# Mutating a nanobody against a Paenibacillus helicase domain

The surface this nanobody covers is a patch of beta strands and neighbouring loops, where hydrophobic side chains lie among charged and polar ones. It belongs to a UvrD-like helicase C-terminal domain-containing protein from Paenibacillus, and the sequence may be just one domain of it.

Target: MALESPNEFIVLDTFFVQGRGFVFCTTLPEEYEGKISVYNELVFDNHEKYTVIAIERARSSIGLSRNIGILIRGDLKQDKSFYYKKKFKII

Starting nanobody: QVQLQESGGGLVQPGGSLRLSCAASGSISNIHRVGWYRQTPGNQRELVATIVLKDFIYYADSLKGRFTISRENAENTVYLQMNSLKPEDTAIYYCKYVLEDSSGELPDYWGQGTQVTVSS

A model of the two together, with the target as the first chain:
């Protein structure tokens, strides 16, 4: 898996949350300083797009984790396993 | 290769508490995600709680802070503390492990389930 540019993300997991929808998990790059907001779009290398409807960030005993969950609108266009290690940008 | 054993289910009164355990044995390496699901008759399994990448925890919205997932790393055991139980929590509870295997795939493994019954 290639190293990320500062604005490129990798799917580390994909799962469904009852009552909420599908979530892409990723880790914010160490140099990442941008903001991810509701209604931003995830854009994958295969040109699939997903609209952000919520962003959650884990907390630990040492502060906020760089691991985030991105809740998207609608259904996945591929099986969940397809997304593992796929790259995306947020616009 | 991987065997999961749930325990801790049973009959409890509304408002009560139960602690479910899921012990994993066999070839356990590179744990990617662990979690608990539940199923009622005629319905698909639904996610209750999961720990992703060691520290990201997700809960189903309907739980409203009543359940807590945790993990004991030294024993490959995941727990679900269930408090303020309600009759609608009655279900078969399954644990699930997702491991990354040597080929980079993410196979999942399910336990056989433990019944939780909350009697009104």
């Amino acid at each position: 898996m290639a190293l990320e540019s500062p604005n490129e993300f990798i799917v580390l997991d994909t799962f469904f949350v009852q009552g909420r929808g599908f979530v892409f998990c990723t880790t914010l790059p160490e140099e990442y300083e941008g903001k991810i907001s509701v209604y931003n779009e995830l854009v994958f290398d295969n040109h699939e797009k997903y609209t952000v409807i919520a962003i959650e960030r884990a907390r630990s005993s040492i502060g906020l984790s760089r691991n985030i969950g991105i809740l998207i609108r609608g259904d996945l266009k591929q099986d969940k396993s397809f997304y593992y290690k796929k790259k995306f940008k947020i616009i | 290769q991987v065997q999961l054993q749930e325990s801790g289910g049973g009959l409890v009164q509304p408002g009560g508490s139960l602690r479910l355990s899921c012990a994993a044995s066999g070839s356990i390496s590179n744990i990617h995600r662990v979690g608990w699901y539940r199923q009622t008759p005629g319905n698909q399994r639904e996610l209750v709680a999961t720990i992703v990448l060691k520290d990201f925890i997700y809960y189903a919205d309907s739980l409203k802070g009543r359940f807590t997932i945790s993990r004991e790393n030294a024993e490959n055991t995941v727990y679900l503390q269930m408090n303020s139980l309600k009759p609608e929590d009655t279900a078969i509870y399954y644990c699930k492990y997702v491991l990354e295997d040597s080929s980079g795939e993410l196979p999942d493994y399910w336990g056989q389930g433990t019944q939780v019954t909350v009697s009104s």

All structures and binding outcomes here are computed, not measured. Numbering runs sequentially along each chain, without an antibody scheme. Each variant is compared with the template, the best design so far, and its mutations are carried forward only if it improves on it.

## L106F

Binder L106, in CDR3, rests against target Y84. Does L106F make the binder stickier? No, it is predicted to be less sticky. The complex cannot be modelled with confidence, perhaps because a rigid ring fits beside the tyrosine less easily than leucine does.

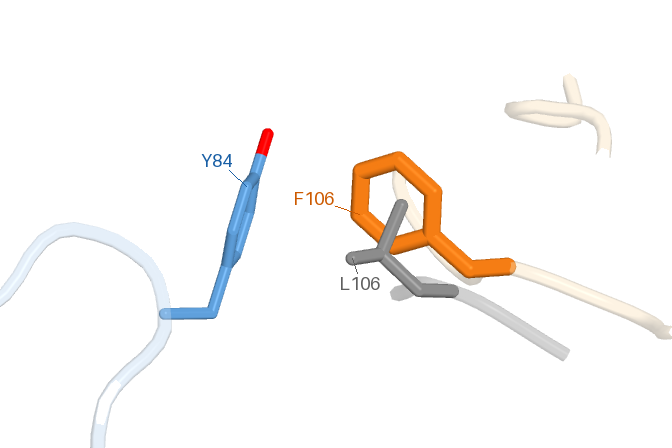
L106F near target Y84, with the old side chain gray, the new one orange and target residues blue, as in all close-ups. The close-ups each come from a single predicted structure, whose polar contacts are dashed; the description keeps to bonds found in a majority of the models.

## R33E

Binder R33, in CDR1, forms a salt bridge with target D13. Should R33E be considered a gain-of-binding variant? No, it loses predicted binding, and no reliable placement emerges. The reversed charge probably turns attraction to D13 into repulsion.

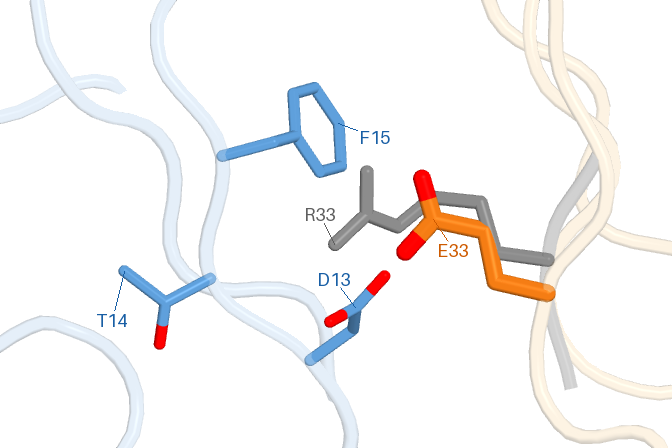
R33E with target D13, T14 and F15.

## Y58L

Binder Y58, in CDR2, lies against target F15, V17, V23 and E56, and hydrogen-bonds to that glutamate. How is predicted binding affected by Y58L? Positively, and this variant becomes the template.

Leucine keeps target F15, V23 and E56 but gives up V17 and the hydrogen bond. Elsewhere, binder H32, R33 and D61 gain contact with target L12, F15 and G19, respectively. Binder D61 loses its salt bridge to target R20, and binder F56 leaves target A58. A compact hydrophobic side chain may let the nanobody settle better on these strands.

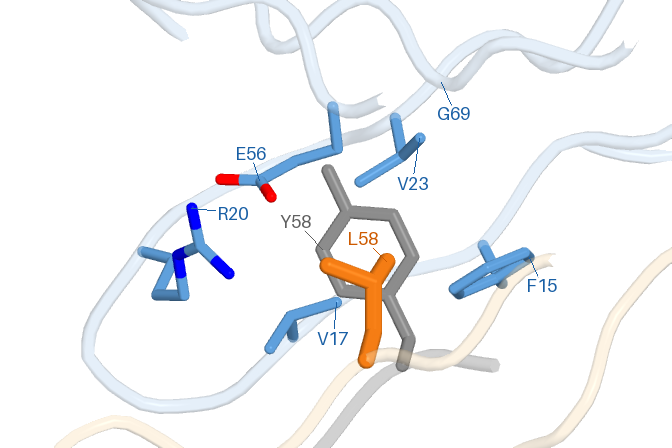
Y58L with target F15, V17, R20, V23, E56 and G69.

## V52L and Y59F

In CDR2, binder V52 sits on target F15 and C25, while binder Y59 only grazes target V17 and R20. What is the verdict on V52L with Y59F? Strongly detrimental in the prediction, which finds no dependable binding arrangement. Leucine may crowd a snug site, but the lost tyrosine hydroxyl could also matter.

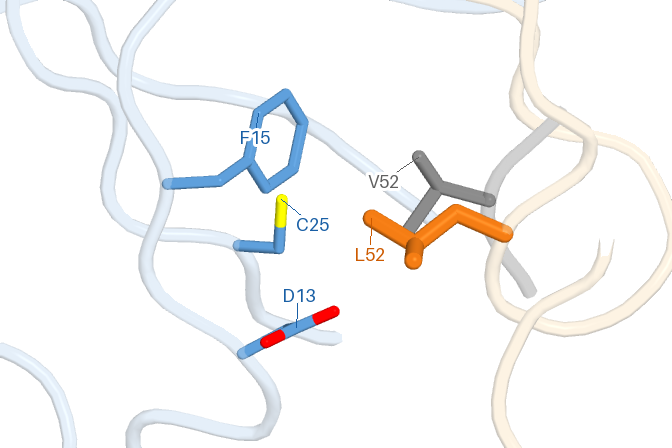
V52L with target D13, F15 and C25.

## L53I

Binder L53, in CDR2, nestles against target L12 and N67, and its backbone hydrogen-bonds to N67. Does predicted binding rise after L53I? No, it falls. Isoleucine keeps the same contacts, so they do not explain the drop. Branching closer to the backbone may give a poorer fit.

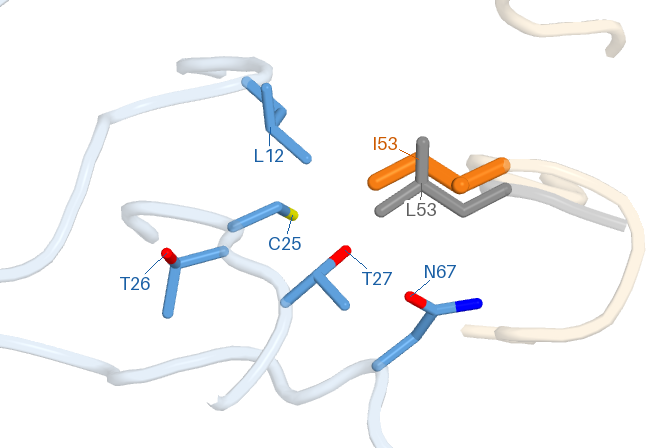
L53I with target L12, C25, T26, T27 and N67.

## H32F

Binder H32, in CDR1, touches target L12 and D13 and hydrogen-bonds to the L12 backbone. Does H32F make the binder stickier? No, it is predicted to be far less sticky, and its position becomes uncertain. Phenylalanine keeps a ring but lacks histidine's nitrogens, which suggests that the hydrogen bond matters.

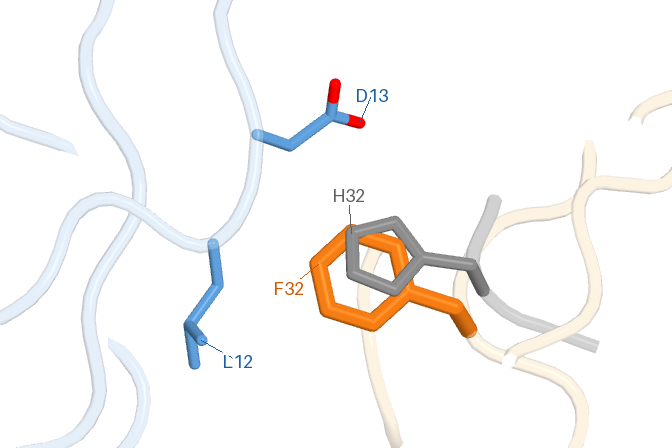
H32F with target L12 and D13.

## H32I and R33I

Binder H32 bonds to the target's L12 backbone, while binder R33 pairs with target D13 and leans on F15. Should H32I with R33I count as a gain-of-binding variant? No, it loses much predicted binding and has no trustworthy placement. Isoleucine can make neither polar link, although the blame cannot be divided between the mutations.

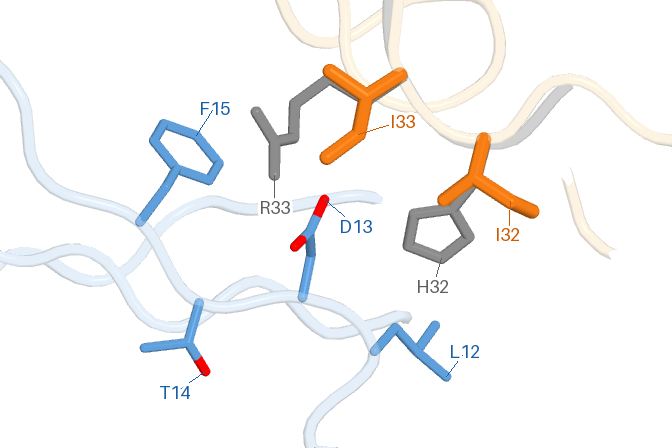
H32I and R33I, laid onto the template's pose, with target L12, D13, T14 and F15.

## T50Y

Binder T50, in CDR2, touches target F15. How is predicted binding affected by T50Y? Negatively. Tyrosine still reaches F15, but binder H32 stops packing against target L12 and D13, and binder F56 loses target R57. The bulky ring may prop the surfaces apart.

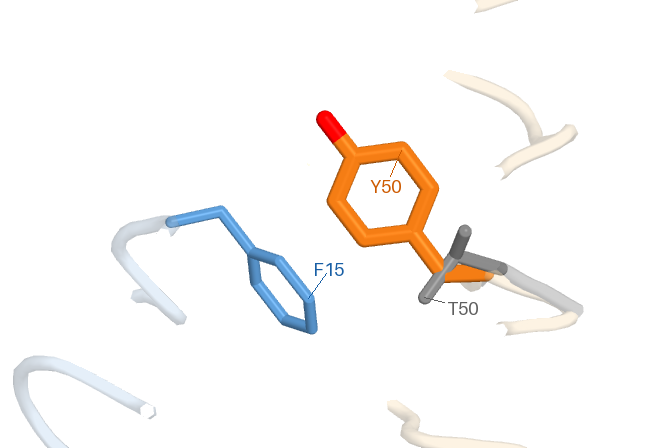
T50Y with target F15.

## T50A and S103G

Binder T50 meets target F15, whereas binder S103, in CDR3, has no lasting contact with the target. What is the verdict on T50A with S103G? Beneficial in the prediction, so both mutations enter the template.

Neither new residue touches the target consistently, while binder F56 gains target N67 and loses target E56. Alanine may leave more room for F15, or glycine may relax CDR3. Neither mutation is tested alone, so neither can take the credit.

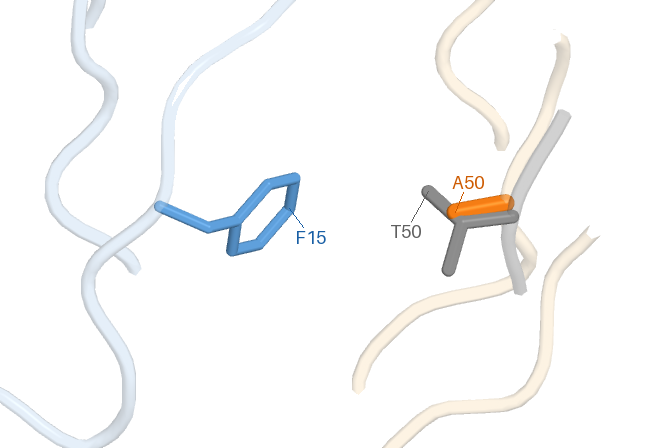
T50A with target F15.

## E100T

Binder E100, in CDR3, hydrogen-bonds to target Y84. Does predicted binding rise after E100T? No, it stays about flat, and the template keeps E100. The shorter threonine makes no persistent contact, so this hydrogen bond seems to contribute little.

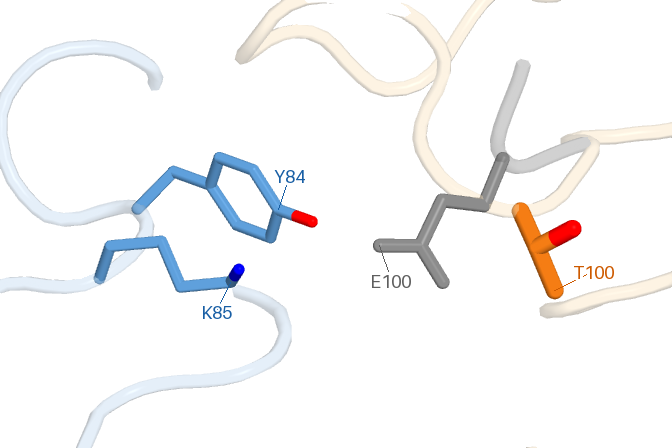
E100T with target Y84 and K85.

## L53D

Binder L53 still lies against target L12 and N67. Does L53D make the binder stickier? No, it is predicted to be much less sticky, with no convincing docked arrangement. Placing a charge against the target's leucine probably costs both hydrophobic contact and favorable interactions with water.

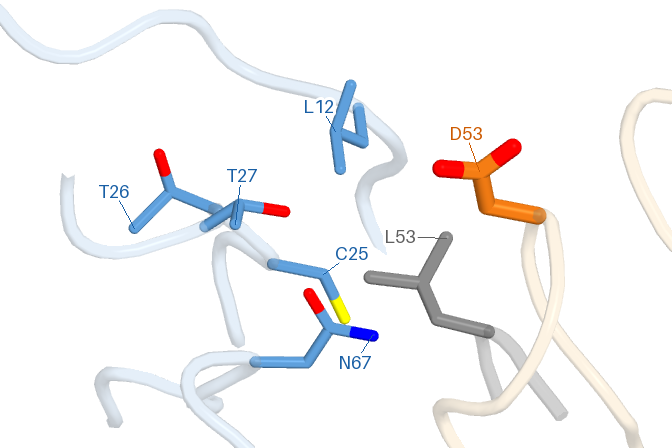
L53D with target L12, C25, T26, T27 and N67.

## H32E and R33V

Binder H32 and R33 hold the target's L12 backbone and D13 side chain, respectively. Should H32E with R33V count as a gain-of-binding variant? No, predicted binding drops sharply, and the complex is left uncertain. Glutamate brings negative charge near D13 while valine removes the salt bridge, and either could be responsible.

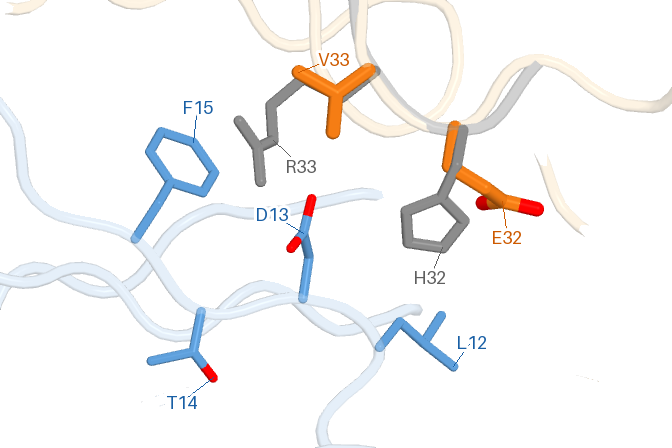
H32E and R33V, laid onto the template's pose, with target L12, D13, T14 and F15.

## R33Y and I57L

Binder R33 contacts target D13 and F15, while binder I57, in CDR2, just brushes target E56. How is predicted binding affected by R33Y with I57L? Very negatively, and no reliable complex emerges. Every replacement tried for R33 removes its positive charge, making that the likely cause, though I57L may contribute.

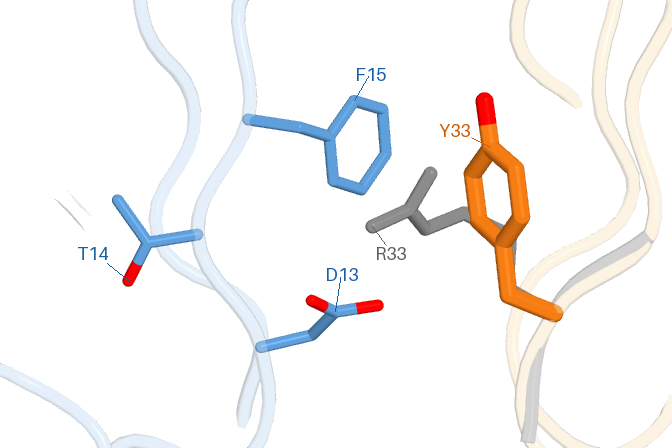
R33Y, laid onto the template's pose, with target D13, T14 and F15.

## L53N

The side chain of binder L53 meets target L12 and N67. What is the verdict on L53N? Strongly detrimental in the prediction, with the binder's placement unresolved. Asparagine is uncharged, so charge alone seems unlikely to explain the aspartate result. Both are polar and lack leucine's hydrophobic tip.

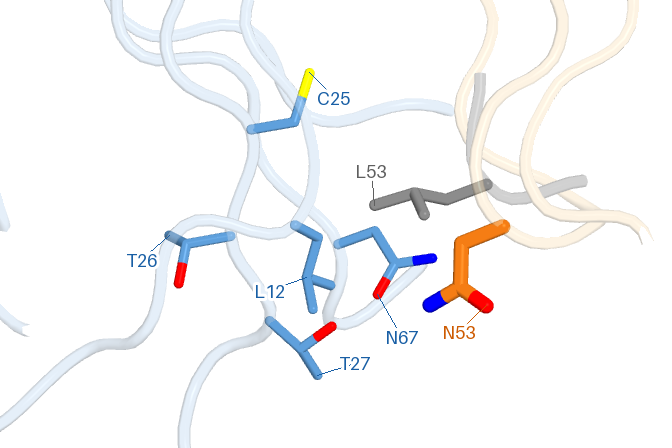
L53N with target L12, C25, T26, T27 and N67.

## L53T

Binder L53 touches target L12 and also bonds to target N67 through its backbone. Does predicted binding rise after L53T? No, it falls steeply, and the model cannot settle on a complex. Threonine is short and partly polar, and it branches like isoleucine. Together, the variants here suggest that hydrophobicity matters most, with leucine's shape adding to the fit.

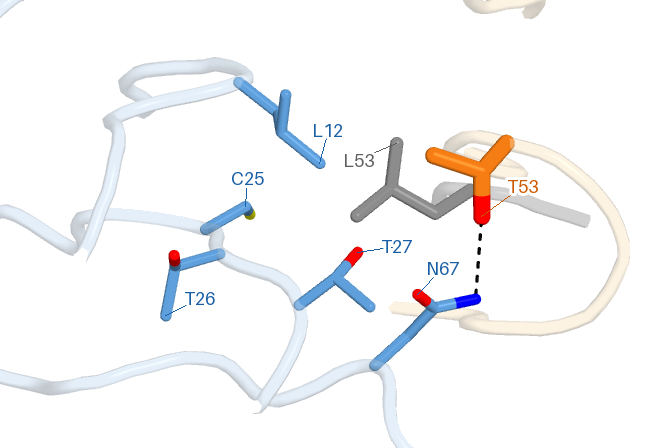
L53T with target L12, C25, T26, T27 and N67.

## D55H

Binder D55, in CDR2, touches target A58 and hydrogen-bonds to target S65 and N67. Does D55H make the binder stickier? No, it is predicted to be far less sticky. Histidine only skims A58 and loses the hydrogen bonds, although binder F56 regains target E56. A small carboxylate probably meets the serine and asparagine at a geometry the ring cannot match.

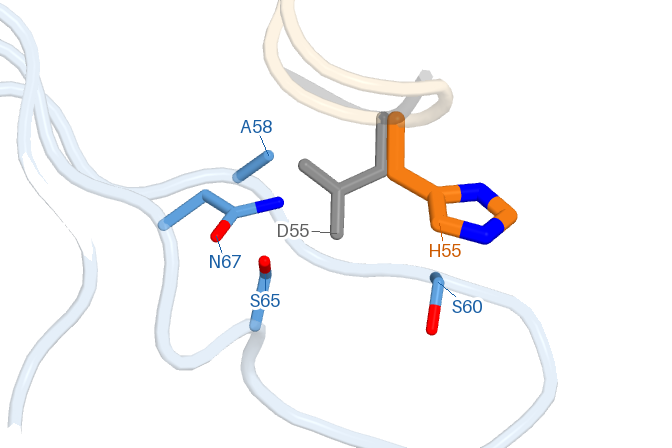
D55H with target A58, S60, S65 and N67.

## D55R

Binder D55 keeps its hydrogen bonds to target S65 and N67 in the template. Should D55R count as a gain-of-binding variant? No, it suffers a large predicted loss and cannot be placed with confidence. Arginine is long and donates hydrogen bonds, whereas this site appears to favor a compact acceptor.

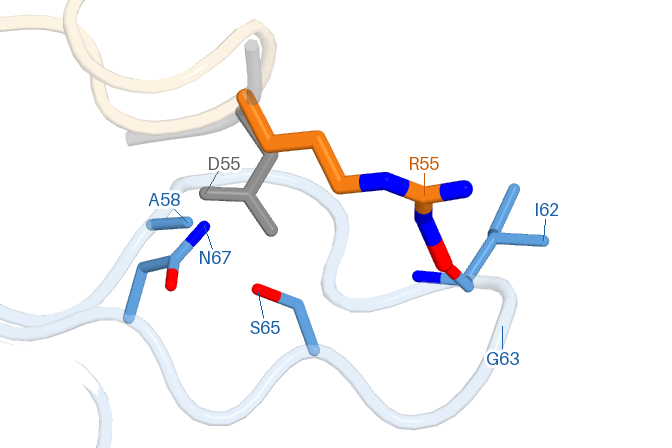
D55R with target A58, I62, G63, S65 and N67.

## F56L

Binder F56, in CDR2, spreads across target C25, R57, A58, N67, I68 and G69. How is predicted binding affected by F56L? Very positively, and this variant becomes the template.

Leucine keeps target C25, R57 and I68, adds E56, and releases A58, N67 and G69. Binder A50 now reaches target F15, binder V52 reaches D13, and binder L58 reaches V17. Removing the ring probably lets the rest of CDR2 sit closer to the strands.

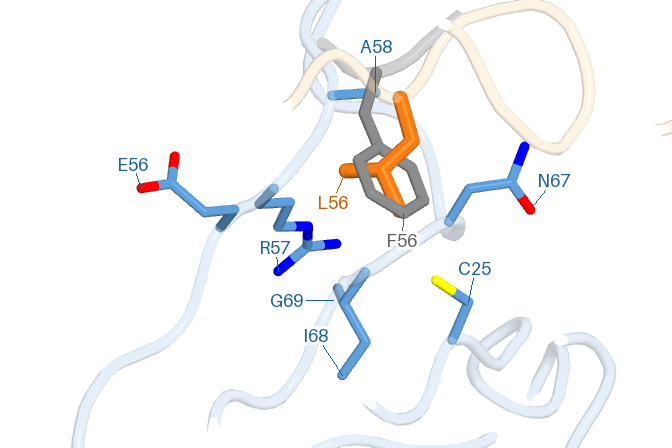
F56L with target C25, E56, R57, A58, N67, I68 and G69.

## What this target wants from a binder

The best design combines T50A, F56L, Y58L and S103G. It is predicted to bind far better than the starting nanobody, with a confidently modelled interface.

Final nanobody: QVQLQESGGGLVQPGGSLRLSCAASGSISNIHRVGWYRQTPGNQRELVAAIVLKDLILYADSLKGRFTISRENAENTVYLQMNSLKPEDTAIYYCKYVLEDSGGELPDYWGQGTQVTVSS

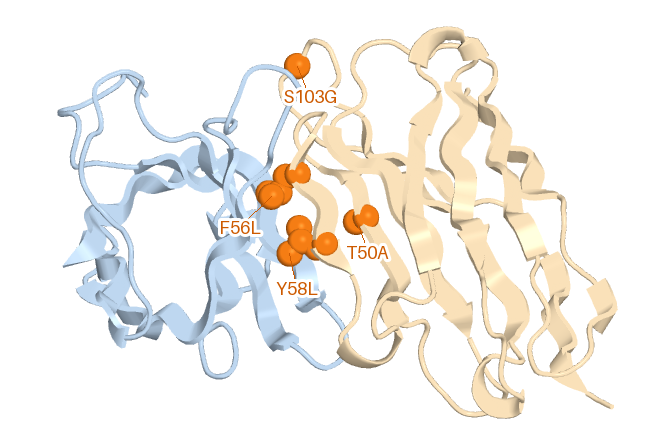
The final complex, with the target pale blue, the binder pale orange and side chains that differ from the start as orange spheres.

The predictions favor modest hydrophobic side chains over target F15, V17, V23 and C25. Leucine outperforms the original aromatic rings at binder positions 56 and 58, with A50, V52 and framework L47 completing the cover of F15. Leucine is also preferred at binder 53, beside target L12, and at binder 106, beside target Y84.

Around this core, they favor specific polar partners: binder H32 for the target's L12 backbone, positively charged R33 for target D13, and a small acceptor, D55, for target S65 and N67. The hydrogen bond from binder E100 appears dispensable.

They argue against large rings at binder 50, 56, 58 and 106, polar residues at 53, bulky replacements at 55, and any loss of the polar links at 32 and 33. On this surface, a close fit seems to count for more than a larger side chain.